Side-chain replacements in a minibinder against glutathione gamma-glutamylcysteinyltransferase

The target was glutathione gamma-glutamylcysteinyltransferase from Desulfosarcina.

Target sequence: MKLLRSLIYPYLYTRYGIHRITGTGPFGRQRANTICPPDGSRWNPLKQAIWKYHVKQFHESSCSVATVVACINALRFLKNGTPRPIDQADILDRVTTGHWKARMSDGGYRGRRGLPLPLLGRVVRDSLAAYELDGHRVDIVRTPRTTSREPALRATLKKRLRRFDRHGKGLIIAHFDQGTLVPTLNIPHISPVGAYDEETGRVTLLDVDPEQEKPYEVCFDRFYKGLSSDYHHVFDAFGYGSGGYVYIEIQ

Starting binder sequence: MKVYLLNDDDLEEIADDFYPYFNLAADSDGRFYAARNKDADVDSLSPEKRERFRELFERIVAANGGKGIDKDDFLEYLKSRGVDVDNLIDF

Predicted starting complex, target first:
Amino acid sequence: MKLLRSLIYPYLYTRYGIHRITGTGPFGRQRANTICPPDGSRWNPLKQAIWKYHVKQFHESSCSVATVVACINALRFLKNGTPRPIDQADILDRVTTGHWKARMSDGGYRGRRGLPLPLLGRVVRDSLAAYELDGHRVDIVRTPRTTSREPALRATLKKRLRRFDRHGKGLIIAHFDQGTLVPTLNIPHISPVGAYDEETGRVTLLDVDPEQEKPYEVCFDRFYKGLSSDYHHVFDAFGYGSGGYVYIEIQ
Amino acid sequence: MKVYLLNDDDLEEIADDFYPYFNLAADSDGRFYAARNKDADVDSLSPEKRERFRELFERIVAANGGKGIDKDDFLEYLKSRGVDVDNLIDF
């Protein structure tokens, strides 16, 4: 496994370099459109808040921290008005679930950086509890690339995107292959959904990656493909599964 | 099929090393549950990792008093708590 992994990284970086230069292949193909932030004055309060509290990650492994902080600040704003926003250092000092802070560093936690989907779900739950938001429900949704239940998974995700965008009744935290949407080698990646246009079927990501300065939108099918990426063949030695999302249902 | 309540250490080990081999769900109170993924090929694991899997599962069962929750009862419990069980492809 260590020898095979040592061979896989040079291969992946070579493919990334070629793909970036040529714009072809499975990584780094531009499929998402950068957008200028729209006038959100007519949006529901939760949607306005998640855009307002959007922040960029501070470390290549800290996409989960930026994402969860934005969600927590948005929910605190809706509950309490205008509290002082918490920053990424604040939440890492307060929420120790899964050795979160260590996983956000170069050394990682026992060699593991970032958060697998189930740990992201746990971190979200514990963050909600730590900031007195524990009335909201948290769902972890796996999206395997091949399953007979894919139509149901798609339908539920669209329903949840509508509940977020129209009614402010939930938040979607994507756990996905960023390279499916934009030309980068970044898998897994975590960012919140910022919008869903039901008429066009386009999903907007408030991507916390500093290399993605502006929000971007992508068609639903491509968004779902990013969520359903199988991490296993890239990270077999770590036991990672597939992507998916964490859904916070607003009560 | 039986469903088991997870403690934090077992959830962490599953998430890091055994995610494909378990089906996970959370209730509205933020408690996490697991069932064996019968479609996952445990026999394909290395002998060492297969032993770790066996030890982990035995620990999970023991923490539940040797008893799990019947799958249908568990899904009905989640549904009564407002969880959309149609999404739980793993259960």

Every structure and binding outcome described here was computed, and none was measured.

Variant 1. The predicted binding verdict on E12Q with D17P was much worse than for the starting design, which remained the running best. In the binder's first helix, Glu12 had formed a salt bridge with target Arg103, and Asp17 with target Arg112. The variant could not be placed confidently on the target. Both charges were gone, and proline may also have strained the helix, but these effects could not be separated.

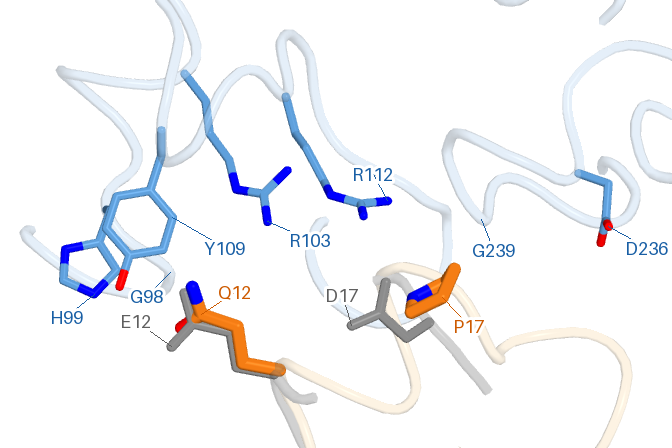
E12Q and D17P near target Arg103 and Arg112, with old side chains gray, new ones orange and target residues blue. The close-ups each come from a single predicted structure, whose polar contacts are dashed; the text goes by what most predictions agree on, which may be fewer bonds.

Variant 2. As far as binding the target went, R31Q was predicted to be about neutral and was not kept. On the binder's second strand, arginine and glutamine alike only grazed target Arg125, suggesting that this side chain contributed little. Elsewhere, binder Leu88 gained a backbone hydrogen bond to target Arg149, without evident benefit.

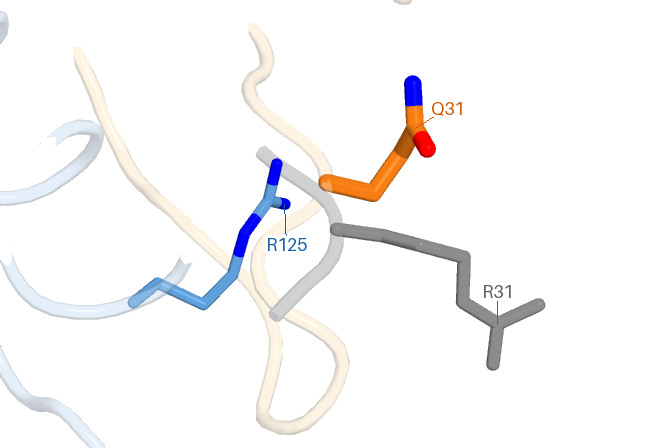
R31Q beside target Arg125.

Variant 3. With D16N and F18V introduced, modelled binding became far looser, and the pair was dropped. In the first helix, binder Asp16 had formed a salt bridge with target Arg103 and rested against target Arg112, while binder Phe18 had only brushed target Gly239. No reliable bound arrangement emerged. Losing the acid between these arginines was a plausible cause, although valine is also a poor helix former.

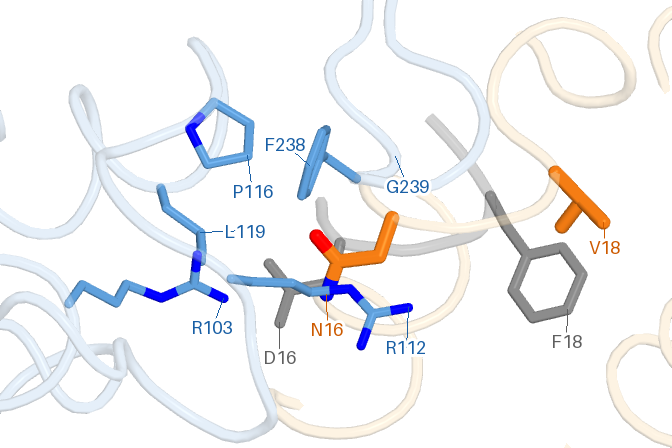
D16N and F18V with target Arg103, Arg112 and Gly239.

Variant 4. Applied to this binder, L11I with D16L was predicted to be highly detrimental, so the running best stood. Binder Leu11, also in the first helix, had lightly touched target Pro118 and Arg122. The variant's position on the target was uncertain. As in variant 3, position 16 lost the charge that paired with target Arg103, which strengthened the suspicion that it mattered without ruling out harm from isoleucine.

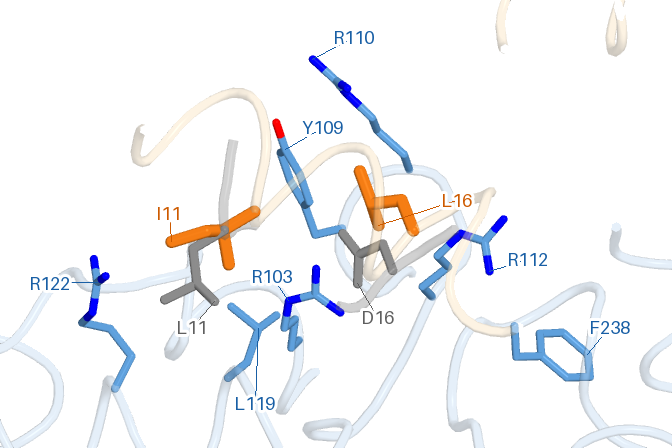
L11I and D16L among target Arg103, Arg112, Leu119 and Arg122.

Variant 5. As for E12D with Y19F, the binder was predicted to hold the target more loosely, and neither replacement was kept. Binder Tyr19, in the first helix, had lain against target Leu117, Pro118 and Arg142, hydrogen bonding to that arginine through both backbone and side chain. No dependable complex was obtained. Phenylalanine lacks the hydroxyl, and the shorter Asp12 may have reached target Arg103 less easily; either could have contributed.

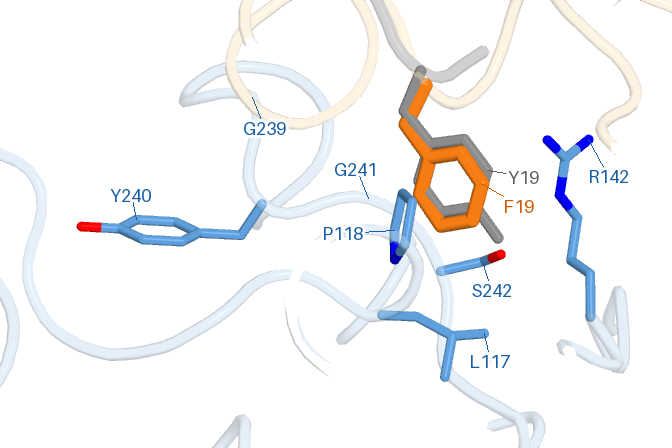
Y19F near target Leu117, Pro118 and Arg142.

Variant 6. For D17N with V83I, the computed verdict was roughly steady binding, and the running best was unchanged. Binder Asn17 made a hydrogen bond to target Arg112 in place of the salt bridge, and binder Asp16 gained a backbone hydrogen bond to the same arginine. In a binder loop, Ile83 just reached target Arg137, where valine had made no lasting contact. A neutral polar group therefore seemed adequate at position 17.

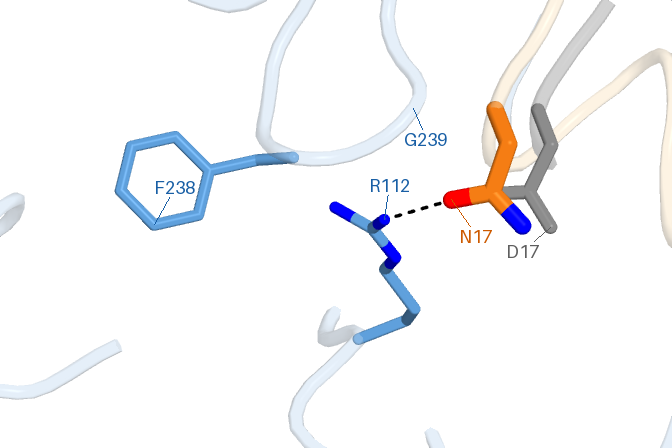
D17N beside target Arg112, Phe238 and Gly239.

Variant 7. For binding the target, A15I with D27L was predicted to be detrimental and was set aside. Binder Ala15, in the first helix, had nestled against target Pro116, Pro118 and Leu119, whereas binder Asp27, on the first strand, had no consistent target partner. The variant found no convincing placement. A branched isoleucine may have crowded a space suited to a methyl group, though it was never tested alone.

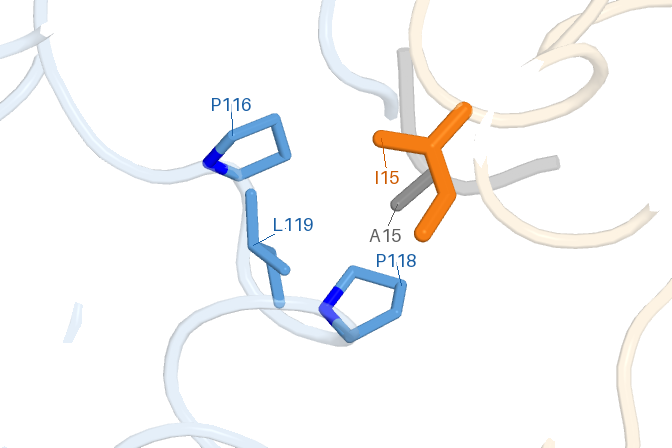
A15I against target Pro116, Pro118 and Leu119.

Variant 8. Introducing L11S and N23I gave far looser predicted binding, and both were discarded. Binder Leu11 had only skimmed target Pro118 and Arg122, as binder Asn23, on the first strand, had skimmed target Arg142. The variant could not be positioned with confidence, and such faint original contacts did not explain so large a decline.

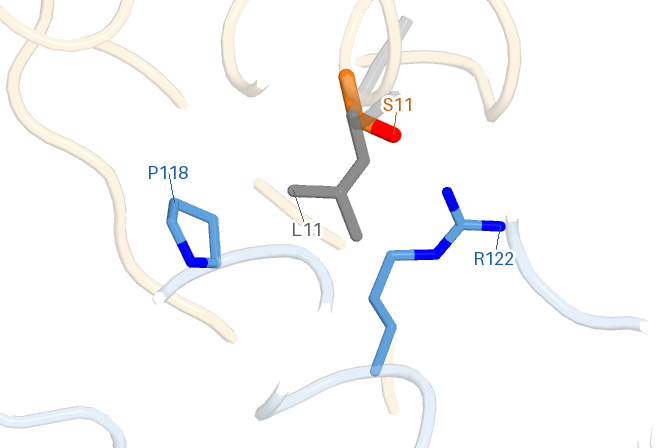
L11S near target Pro118 and Arg122.

Variant 9. In this binder, K49I was expected to be about neutral for binding and was not carried forward. Lys49, in the binder's second helix, had made glancing contact with target Gly239, and isoleucine made no persistent contact. There was apparently little to lose there in this design.

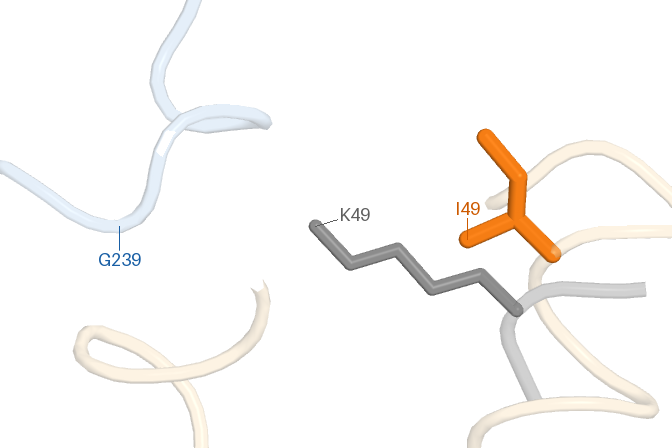
K49I with target Gly239.

Variant 10. With D8Y, the binder was predicted to hold the target much as the running best did, so Asp8 stayed. This first-helix residue traded its salt bridge with target Arg122 for a tyrosine hydrogen bond to the backbone of target Gly98. The new contact may have offset the loss, or the salt bridge may have contributed little.

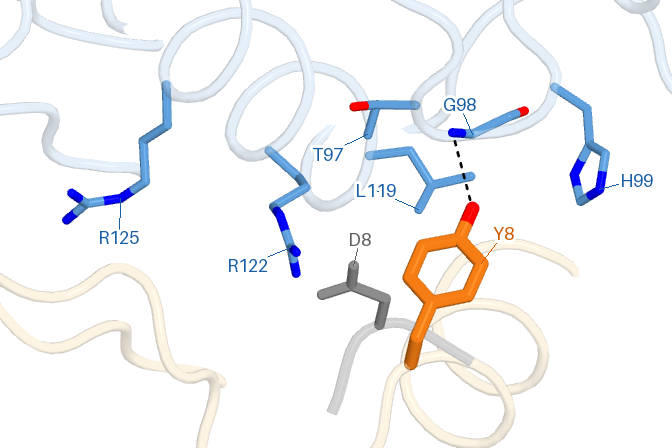
D8Y near target Gly98, His99 and Arg122.

Variant 11. The verdict on E12R with D90N was greatly worsened predicted binding, and the pair was rejected. Binder Glu12 had formed a salt bridge with target Arg103, and Asp90, in the binder's terminal loop, with target Arg142. No trustworthy bound structure resulted. An arginine facing target Arg103 would probably be repelled, although neutralizing binder Asp90 could have added to the damage.

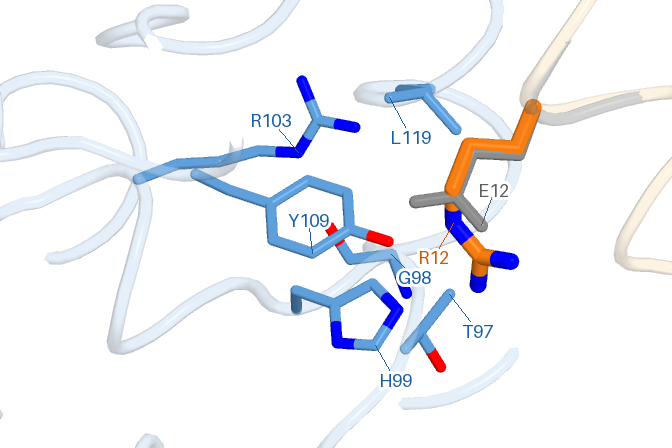
E12R, with the variant overlaid on the earlier design's pose, near target His99, Arg103 and Leu119.

Variant 12. As far as predicted binding went, I89D was strongly beneficial, and this variant became the running best. In the binder's terminal loop, Ile89 had leaned on target Pro144, Arg149 and Leu153. Asp89 instead formed a salt bridge with target Arg142, which binder Asp90 gave up. Farther away, binder Tyr19 gained a backbone-to-backbone hydrogen bond with target Gly239, binder Pro20 settled against target Gly241, and binder Asp29 gained a backbone hydrogen bond to target Arg125. The replacement came alone, so the gain belonged to it. Engaging the arginine from a neighbouring position perhaps let the whole binder sit better.

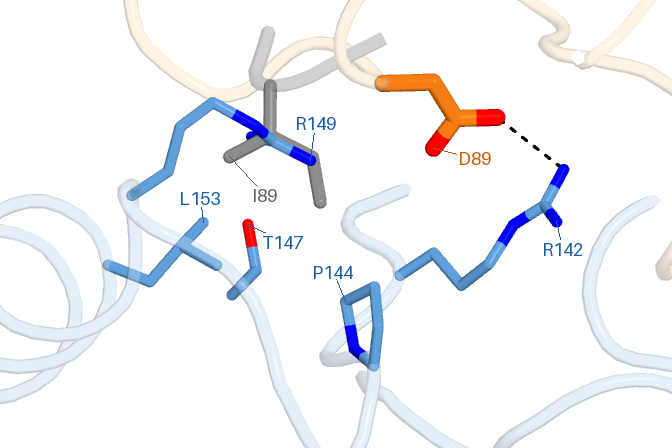
I89D among target Arg142, Pro144, Arg149 and Leu153.

Variant 13. When F32G and L88P were added to the new running best, computed binding loosened sharply, and neither was retained. Phe32, on the binder's second strand, had pressed against target Arg122 and Ile140, while Leu88, in its terminal loop, had made a backbone hydrogen bond to target Arg149. The binding mode became uncertain. Glycine removed the aromatic packing surface, and proline may have distorted the loop next to binder Asp89.

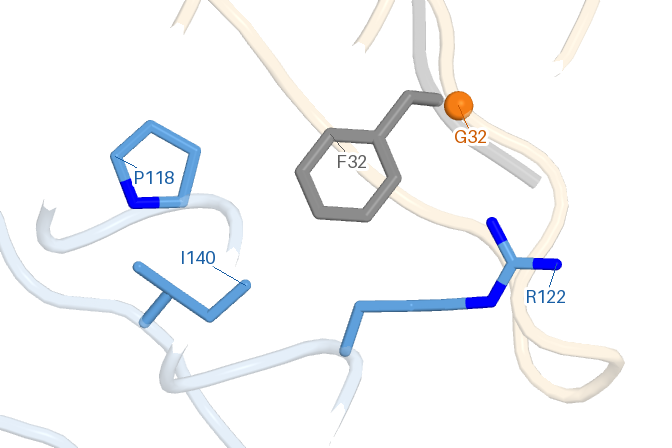
F32G with target Pro118, Arg122 and Ile140.

Variant 14. Applied together, Y19D and D86N were predicted to be roughly neutral, leaving the running best in place. Binder Asp19 exchanged tyrosine's packing and hydrogen bonds at target Arg142 for a salt bridge. It kept the backbone bond with target Gly239 and lay against Gly241 instead of Pro118 and Tyr240. Binder Leu24 also came to rest on target Arg142. In the terminal loop, binder Asn86 brushed target Arg149 and Ala152, where aspartate had lacked a stable contact. Gains and losses appeared to balance.

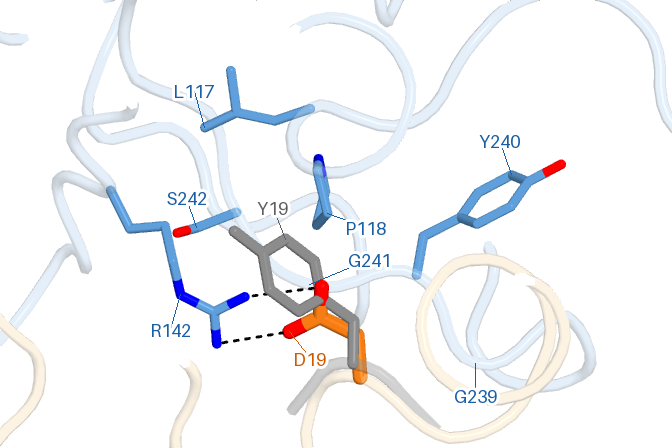
Y19D near target Pro118, Arg142, Gly239 and Gly241.

Variant 15. As for D16E with L88F, the binder was predicted to bind far more loosely, and the pair was dropped. Without a reliable placement, neither binder Asp16's contacts with target Arg103 and Arg112 nor binder Leu88's backbone bond to target Arg149 could be followed. Glutamate preserved the charge, so side-chain length may have mattered at position 16, but the bulkier Phe88 could equally have been responsible.

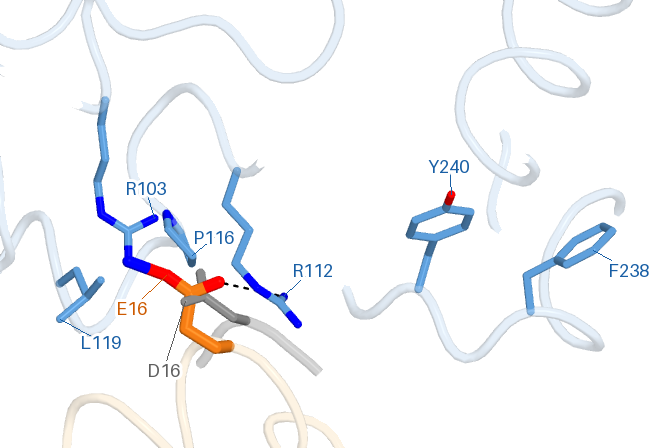
D16E beside target Arg103 and Arg112.

Variant 16. For Y19D with N87L, the modelled verdict was improved binding, and both replacements entered the running best. Binder Asp19 again formed a salt bridge with target Arg142 and kept the backbone bond with Gly239, now lying against Tyr240 and Gly241. In the terminal loop, binder Asn87 had touched target Val141 and hydrogen bonded to Thr156; leucine instead fitted against target Ala152, Leu153 and Thr156. Binder Leu24 gained packing with target Arg142, while binder Phe22 lost its backbone bond there, and binder Pro20 and Asp90 lost packing with target Gly241 and Arg149, respectively. Comparison with variant 14 suggested that nonpolar contact with the target helix helped, although N87L was never isolated.

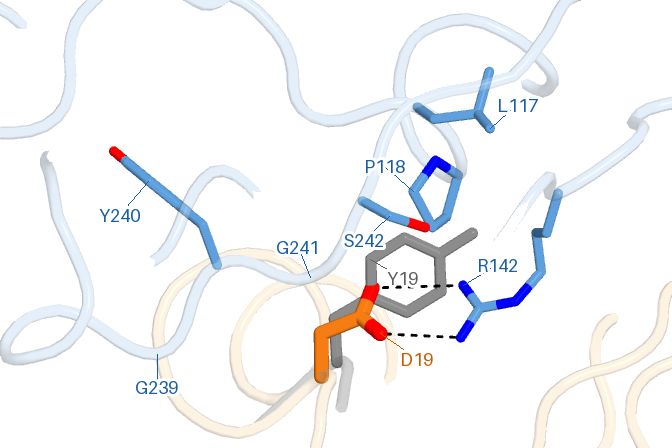
Y19D with target Arg142, Gly239, Tyr240 and Gly241.

Variant 17. Where binding was concerned, K49G with L87D was predicted to be severely detrimental, and the running best stood. Binder Lys49 had by then acquired a hydrogen bond to the backbone of target Ala237, which glycine lost. Binder Asp87 formed a salt bridge with target Arg149 but gave up leucine's packing. Binder Asp19 also lost its backbone bond with target Gly239, and binder Pro20 its packing against target Gly239 and Tyr240. The new charge pair apparently could not compensate, though the blame could not be divided between the replacements.

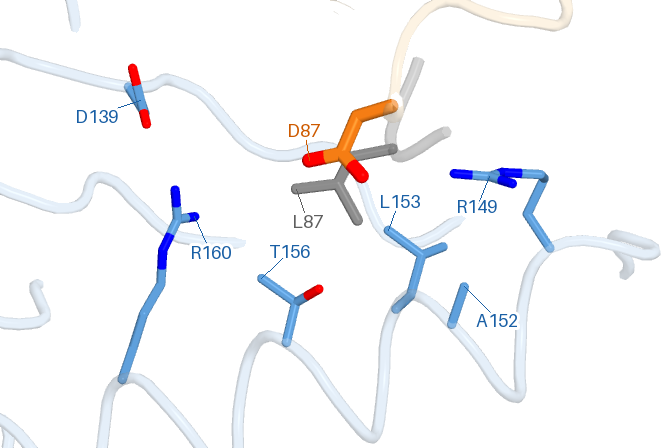
L87D near target Arg149, Ala152, Leu153 and Thr156.

The best design overall was variant 16, carrying Y19D, N87L and I89D. Its interface was modelled with confidence, and its predicted binding was far better than that of the starting design.

Final binder sequence: MKVYLLNDDDLEEIADDFDPYFNLAADSDGRFYAARNKDADVDSLSPEKRERFRELFERIVAANGGKGIDKDDFLEYLKSRGVDVDLLDDF

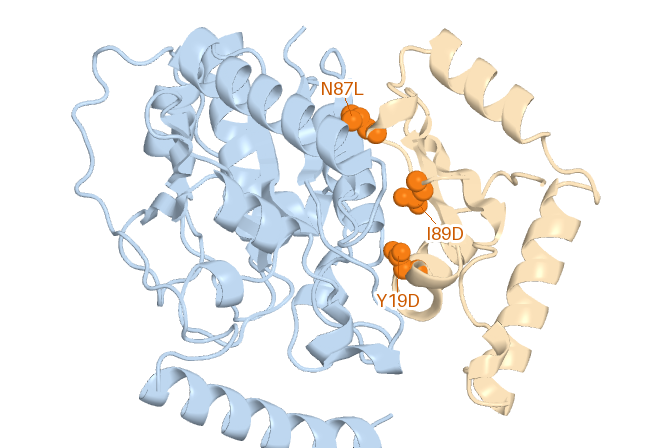
The whole final complex, with the target pale blue, the binder pale orange and side chains that differ from the start as orange spheres.

Taken together, the predictions favored well-placed acids against this arginine-rich surface. In the binder's first helix, Glu12 and Asp16 paired with target Arg103, and every variant that altered either fared worse, though always alongside another replacement. The clearest gain came from binder Asp89 facing target Arg142, an arginine that either tyrosine or aspartate at binder position 19 could also engage. Charge seemed less important at binder positions 8 and 17, which tolerated tyrosine and asparagine, respectively.

Around the charge pairs, the predictions favored fitted nonpolar side chains on the binder: a small Ala15 against target Pro116, Pro118 and Leu119; Leu11 against target Leu119 and Arg122; an aromatic Phe32 against target Pro118, Arg122 and Ile140; and Leu87 against target Ala152, Leu153 and Thr156. The favored design also held the target's Ala237 to Gly241 stretch through binder Asp19, Pro20 and Lys49.

On the evidence of paired replacements, the predictions argued against neutralizing, reversing or resizing the acids at binder positions 12 and 16, enlarging position 15, stripping positions 32 or 49 to glycine, and placing proline at 17 or 88. They also cautioned against adding acids indiscriminately, since aspartate found a target arginine at both 89 and 87, yet those variants fared in opposite ways.